# Substitutions in a minibinder against a Leptolyngbya pentapeptide repeat protein

Target sequence: MTRLPMTGSAEAIAQQKAQKLLQIYGSGRKTFSTAKLVKGHLHVRSPNLEGVILRNAYLADIGLMGSNLAQAVLDGSNLGRADLSETNLMQASFIQANLSKANLNRANLREACLQGADLTDASLKGADLSYANLEGAILDIEMLSTANLYQAILPDGSVHP

Starting binder sequence: DEEDALSILFALMSILKNAPSEELKEAKELLEYIMEKYKDSTNPNAKQIRSLAEVIMEQIEKLEKKQ

The two are predicted to dock like this:
Amino acid sequence: MTRLPMTGSAEAIAQQKAQKLLQIYGSGRKTFSTAKLVKGHLHVRSPNLEGVILRNAYLADIGLMGSNLAQAVLDGSNLGRADLSETNLMQASFIQANLSKANLNRANLREACLQGADLTDASLKGADLSYANLEGAILDIEMLSTANLYQAILPDGSVHP
Amino acid sequence: DEEDALSILFALMSILKNAPSEELKEAKELLEYIMEKYKDSTNPNAKQIRSLAEVIMEQIEKLEKKQ
């Protein structure tokens, strides 16, 4: 773990700029979540990530449990082994994303775009995939047995009743 | 540290659409600092931080180009 120096260097100036931005936008307007290390991986819960654009981001092993990522664009991102349990991912896009071994238990994936996503060994227990598009996604169909699939497009392109 | 860096990056993402141009300029300077600080680190958390900083920088540059 790398720590920031406490001198009057470029580091101190960067910290001052960060505090200024957080004061302007954090304390008076919306709650900011603080990231924490949990067992060596960064975790953050954020209510304020609706619509964020994260195309092609490297986010493997990140913890985002309970975060609000509705309408986020995560196309092509690497979310392998990420903890996305209980997240709001309604209408989010994961086209061609790596979600292998991710925890999506109880996530709201209503209307999400998952075309071509890699869900190998992911967990979807209790996830809501109503109206989601899983066409071309890589997964073992048994993973979907406890998810809500109403009107979802399945990996083979068929629509689930 | 990495916790502070990630917290800052997520805060920037949450405010990016509504930030005035002067604050986007300051955000870019902070992102450049973060990308330089973590450019040579090999650990996965630093890789996340660099990647997020680059994605946010790209978004800011696109916002600056729009009419």

The target was a pentapeptide repeat-containing protein from an unclassified Leptolyngbya, possibly a single domain of it. Helices 1 and 3 of the 67-residue binder lay along target strands and loops rich in hydrophobic residues, including Leu42, Val44, Leu49 and Leu59. Binder helix 2 met a target helix bearing Glu11, Ala14 and Lys17. All structures and binding outcomes here were computed, not measured.

## Trial 1: L52F

The L52F variant was predicted to bind far more weakly than the starting design. Binder Leu52, in helix 3, had rested against target Leu59, and the variant could not be placed reliably on the target. The rigid ring may have been too bulky for a spot that suited leucine.

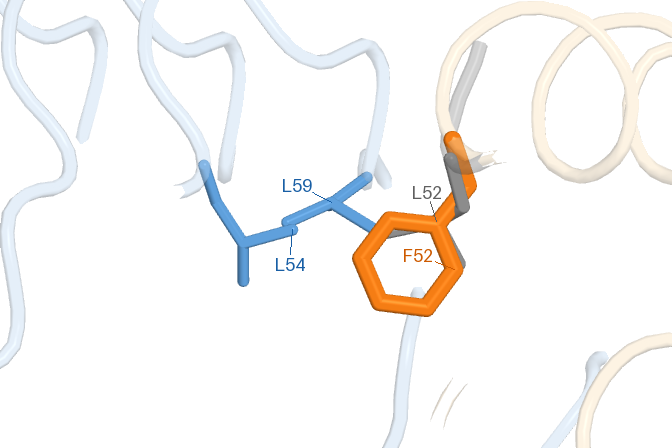
L52F beside target Leu54 and Leu59, with the old side chain gray, the new one orange and target residues blue. Each close-up shows one of several predicted models, with close polar atoms joined by dashes; the discussion ignores those that don't recur across predictions.

## Trial 2: Y33V

The predicted outcome of Y33V was essentially no change, so the starting sequence remained the working design. In binder helix 2, Tyr33 had covered target Ala10, Glu11 and Ala14, while valine reached only the alanines. A small hydrophobic group apparently sufficed here.

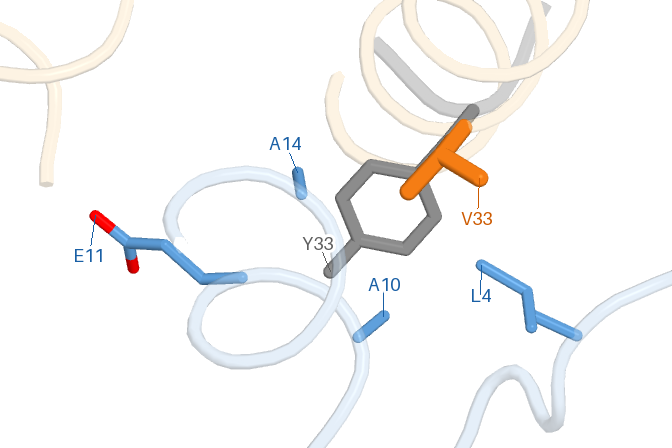
Y33V with target Ala10, Glu11 and Ala14.

## Trial 3: A11D

Introduced into helix 1, A11D improved the predicted affinity and was carried forward. Binder Ala11 had touched only target Phe32. Aspartate kept that contact, reached target Leu22 and Ser33, and hydrogen-bonded to the serine's side chain and backbone. These bonds, which a methyl group cannot make, probably helped, as may new packing of binder Ile15 against target Leu21 and Leu22.

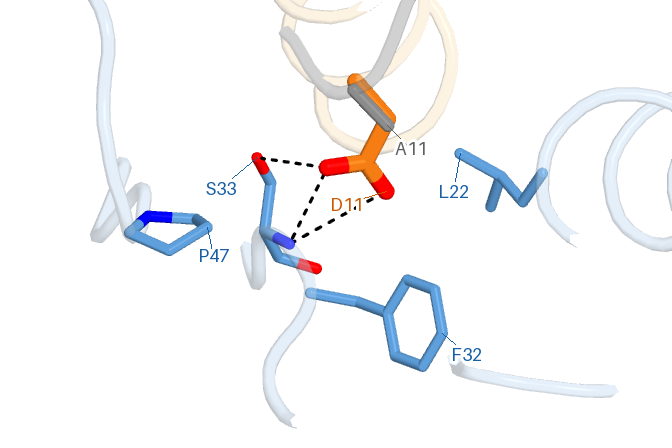
A11D with target Leu22, Phe32 and Ser33.

## Trial 4: D1M/F10Y

Set against the working design, D1M/F10Y was predicted to be far worse. Binder Asp1 had only grazed target Glu11, whereas Phe10, in helix 1, sat among target Val44, Leu49, Ile62 and Leu64. No dependable complex emerged. A hydroxyl forced into that hydrophobic cluster was a plausible cause, although the two substitutions were not separated.

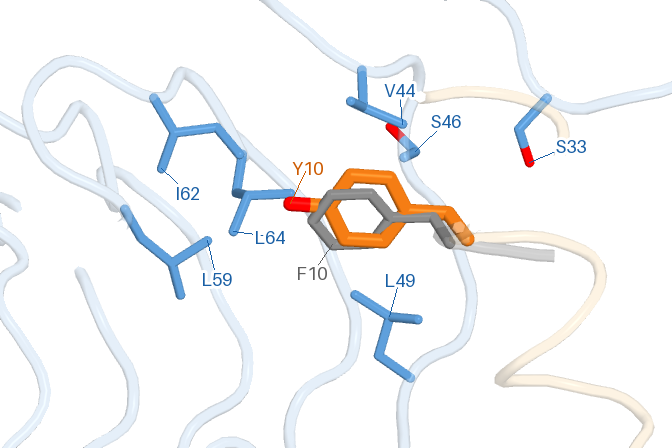
F10Y with target Val44, Leu49, Ile62 and Leu64.

## Trial 5: L30S

The L30S variant had stronger predicted binding and became the working design. Leu30, in binder helix 2, had packed against target Ala14 and Ala18, and serine kept only Ala14. Binder Leu12 took up contact with target Ala18, while binder Ile8 and Tyr33 lost target Ala18 and Ala14, respectively. A smaller side chain may have let the helices settle differently, but the contacts did not clearly explain the gain.

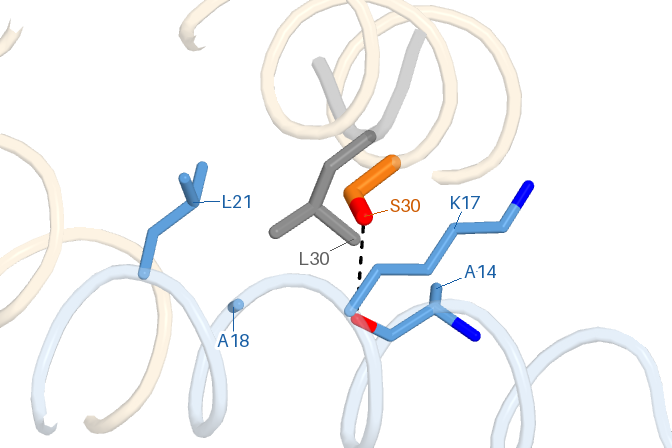
L30S with target Ala14, Lys17, Ala18 and Leu21.

## Trial 6: Y33F

The effect of Y33F on predicted binding was a loss, and it was not kept. Binder Tyr33 had touched target Ala10, and phenylalanine touched both Ala10 and Ala14. The hydroxyl had no hydrogen bond to the target to lose, so the contacts left the decline unexplained.

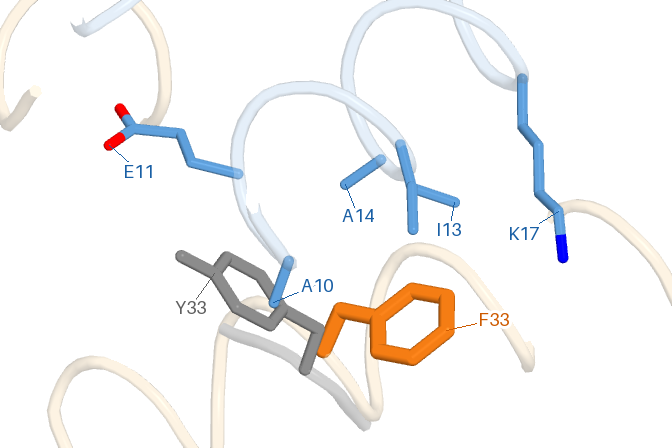
Y33F with target Ala10, Glu11 and Ala14.

## Trial 7: L52F

Introduced into the current working design, L52F severely compromised the predicted affinity. This time a complex was modeled, in which binder Phe52 lay against target Leu54 instead of leucine's partner, target Leu59. Together with trial 1, this suggested that the fit depended on shape as well as hydrophobicity.

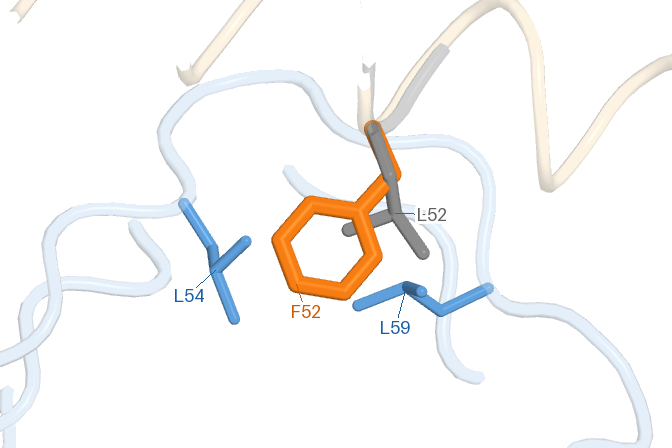
L52F with target Leu54 and Leu59.

## Trial 8: E23F/N45V

Compared with the working design, E23F/N45V was predicted to be worse. In binder helix 2, Phe23 touched target Leu21 and Tyr25, just as glutamate had. In helix 3, Val45 traded asparagine's hydrogen bond to the target Gly40 backbone and its contact with Leu42 for packing against target Leu37. Binder Asp1, Glu2 and Leu6 also lost contacts, and neither substitution could be blamed alone.

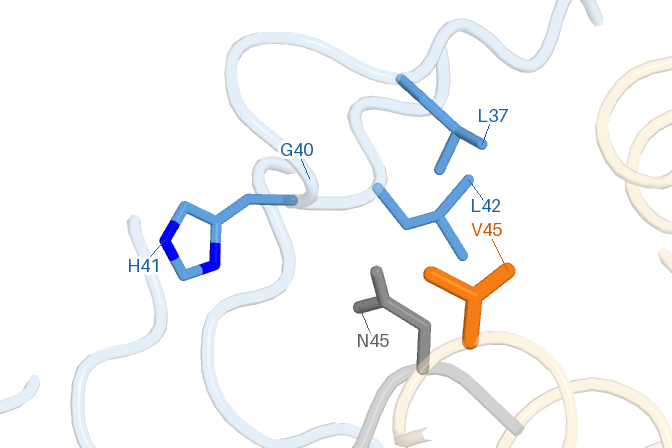
N45V with target Leu37, Gly40, His41 and Leu42.

## Trial 9: D1Q/F10Y

The D1Q/F10Y variant was predicted to bind far more weakly than the working design. Binder Asp1 had made a backbone hydrogen bond to target Glu11, and Phe10 had occupied its hydrophobic cluster, but the variant found no reliable placement. Tyr10 was common to this trial and trial 4, making it the likelier cause, though it was never tried alone.

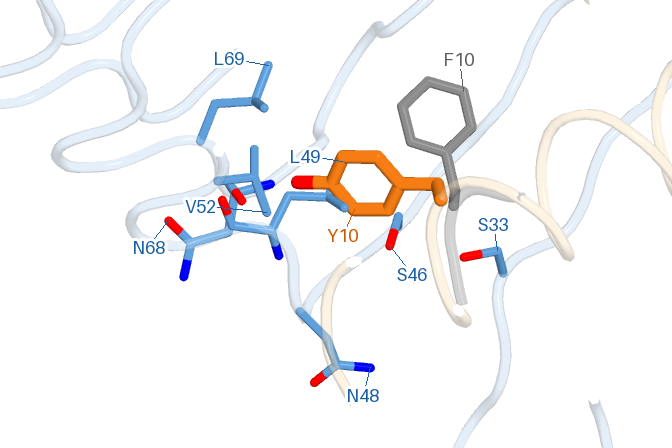
F10Y, with the variant laid onto the earlier design's pose, near target Ser46, Leu49 and Val52.

## Trial 10: P20L

The predicted outcome of P20L was a large loss. Pro20, in the loop between binder helices 1 and 2, had packed against target Tyr25. Leucine made a backbone hydrogen bond to that tyrosine instead, and binder Asn18 and Glu23 also bonded to it. The added bonds did not translate into a gain, perhaps because proline's packing and its restraint of the loop mattered more.

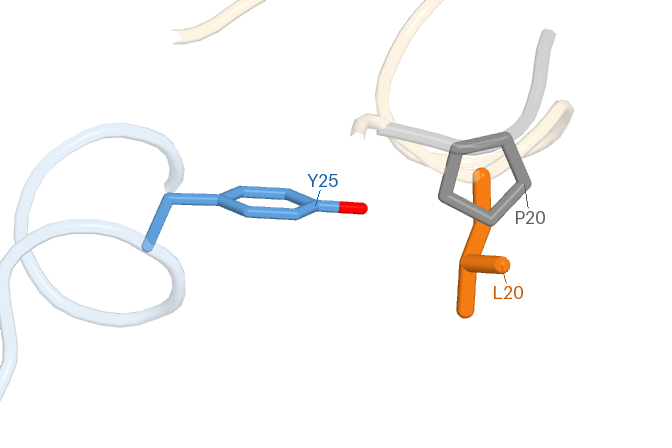
P20L with target Tyr25.

## Trial 11: M13L/Q48I

Introduced together, M13L/Q48I improved the predicted affinity, and both were carried forward. In binder helix 1, Leu13 kept methionine's contacts with target Val52 and Leu54. In helix 3, Ile48 kept glutamine's packing against target Tyr58 and Leu59 but lost its hydrogen bond to the target Ala60 backbone. Less flexible, branched side chains may have suited these hydrophobic surfaces, although neither substitution could be credited individually.

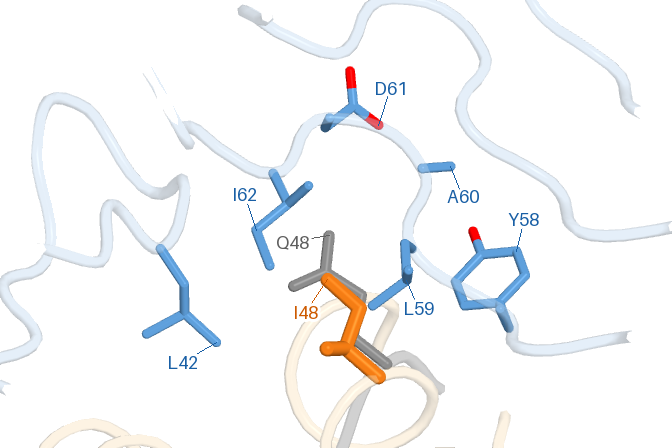
Q48I with target Tyr58, Leu59 and Ala60.

## Trial 12: E3G/L6F

Against the working design, E3G/L6F was predicted to be worse. Binder Glu3 had lain along target Ala35, Lys36 and Leu37, hydrogen-bonding to the Leu37 backbone, whereas glycine only brushed Ala35. Binder Phe6 kept target Leu42 but lost leucine's contacts with Ala35 and Val44. Either change could have loosened the start of helix 1, and glycine also tends to destabilize helices.

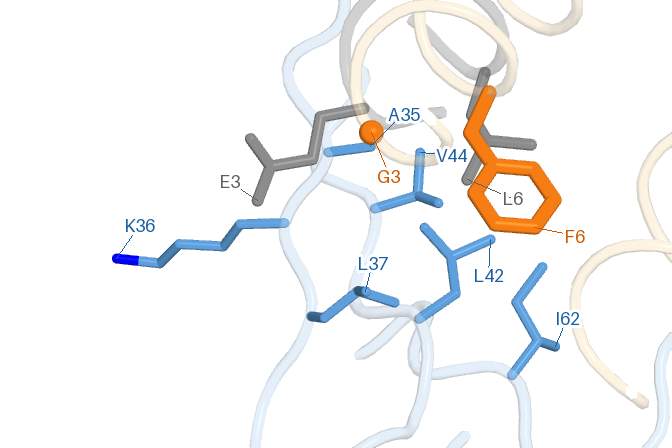
E3G/L6F with target Ala35, Lys36, Leu37, Leu42 and Val44.

## Trial 13: S7A/D11E

The S7A/D11E variant's predicted binding was on par with that of the working design, which stayed in place. In binder helix 1, Ala7 lost serine's hydrogen bond to the target Ala35 backbone, and its packing shifted from target Ser33 to Thr34. Binder Glu11 preserved aspartate's bonds to target Ser33 and added a salt bridge to target Arg29. The loss and the gain may have offset each other.

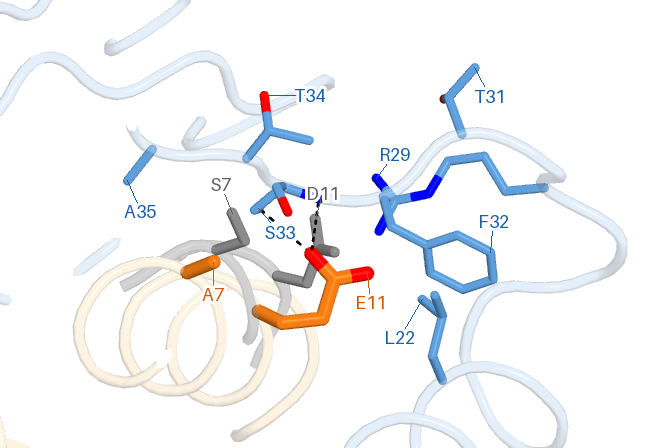
S7A/D11E with target Arg29, Ser33, Thr34 and Ala35.

## Trial 14: D4N/N45S

The effect of D4N/N45S on predicted binding was negligible, and neither was kept. Binder Asn4 touched target Glu11, where aspartate had made no lasting contact. Binder Ser45 stayed against target Leu42 but lost the hydrogen bond to target Gly40. Unless Asn4 compensated, that bond was dispensable, so its loss was probably not the whole explanation for trial 8.

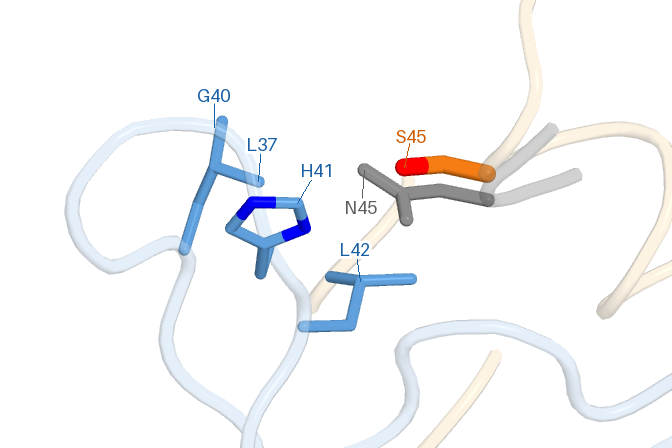
N45S with target Leu37, Gly40 and Leu42.

## Trial 15: K17R

Introduced into helix 1, K17R conserved the predicted affinity and was not adopted. Binder Lys17 had no persistent target partner, and arginine merely skimmed target Gly51. Elsewhere, binder Glu23 bonded to target Tyr25 and binder Ile48 reached target Ile62, without evident benefit.

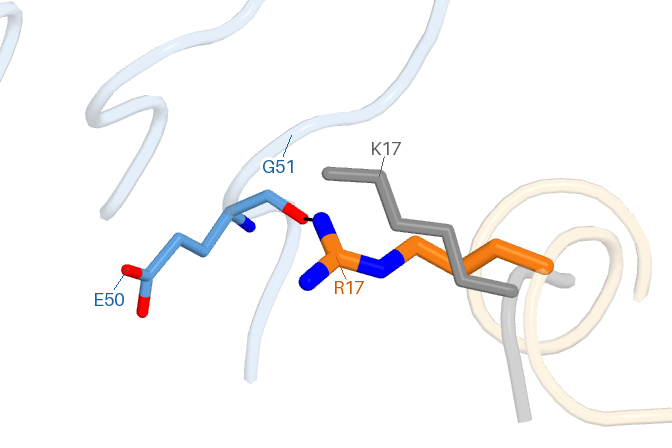
K17R with target Glu50 and Gly51.

## Trial 16: Y33F

Compared with the current working design, Y33F was predicted to be equivalent, and tyrosine stayed. Binder Tyr33 had packed against target Ala10 and Glu11 and hydrogen-bonded to the Glu11 backbone. Phenylalanine lacked that bond and lay against target Glu11 and Ala14. The contrast with trial 6 suggested a dependence on the surrounding design, which the contacts did not explain.

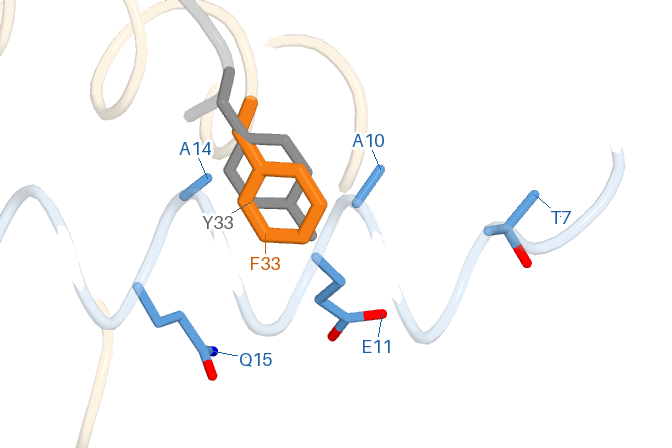
Y33F with target Ala10, Glu11 and Ala14.

## Trial 17: K17T

The K17T variant was predicted to bind about as well as the working design and was not adopted. Neither lysine nor threonine held a steady target contact, although binder Asn18 gained a hydrogen bond to the target Tyr25 backbone and binder Ile48 again reached target Ile62. As in trial 15, binder position 17 appeared peripheral.

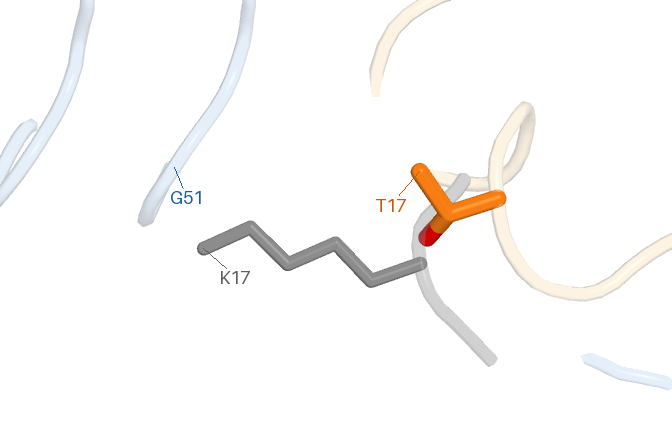
K17T with target Gly51.

## The final design and what the target favors

The best design came from trial 11 and carried A11D/M13L/L30S/Q48I. It was predicted to bind far better than the starting design, with a confidently modeled interface.

Final binder sequence: DEEDALSILFDLLSILKNAPSEELKEAKESLEYIMEKYKDSTNPNAKIIRSLAEVIMEQIEKLEKKQ

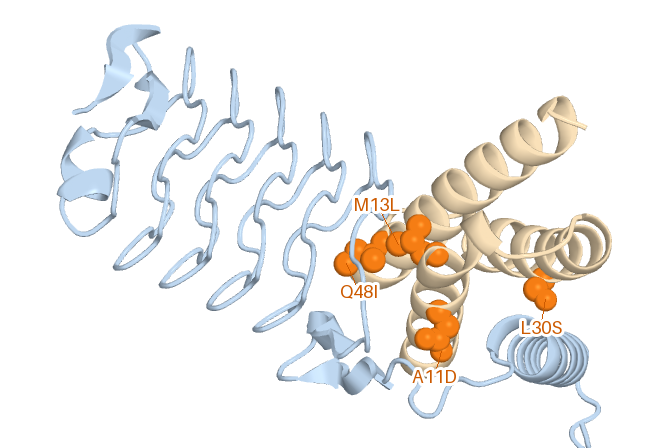
The final complex, with the target pale blue, the binder pale orange and the side chains changed from the start as orange spheres.

The predictions favored a closely fitted hydrophobic core. Binder Phe10 sat among target Val44, Leu49, Ile62 and Leu64, with binder Leu6 against target Leu42 and Val44, and binder Leu52 against target Leu59. Binder Leu13 and Ile48, favored as a pair, extended this surface over target Val52, Leu54 and Tyr58.

Beside that core, the predictions favored a carboxylate at binder position 11 to bond with target Ser33. They also supported a small residue, serine, at position 30 and proline at position 20. Binder Glu3 and Ser7 bonded to the target backbone, though their separate value was untested. Position 17 was tolerant, while position 33 accepted valine in one design and gave mixed results with phenylalanine.

The clearest substitutions to avoid, by these predictions, were L52F and P20L. F10Y, E3G/L6F and E23F/N45V also warranted caution, though that evidence came only from paired changes. Across the trials, side-chain shape and placement appeared to matter more than added bulk or extra contacts.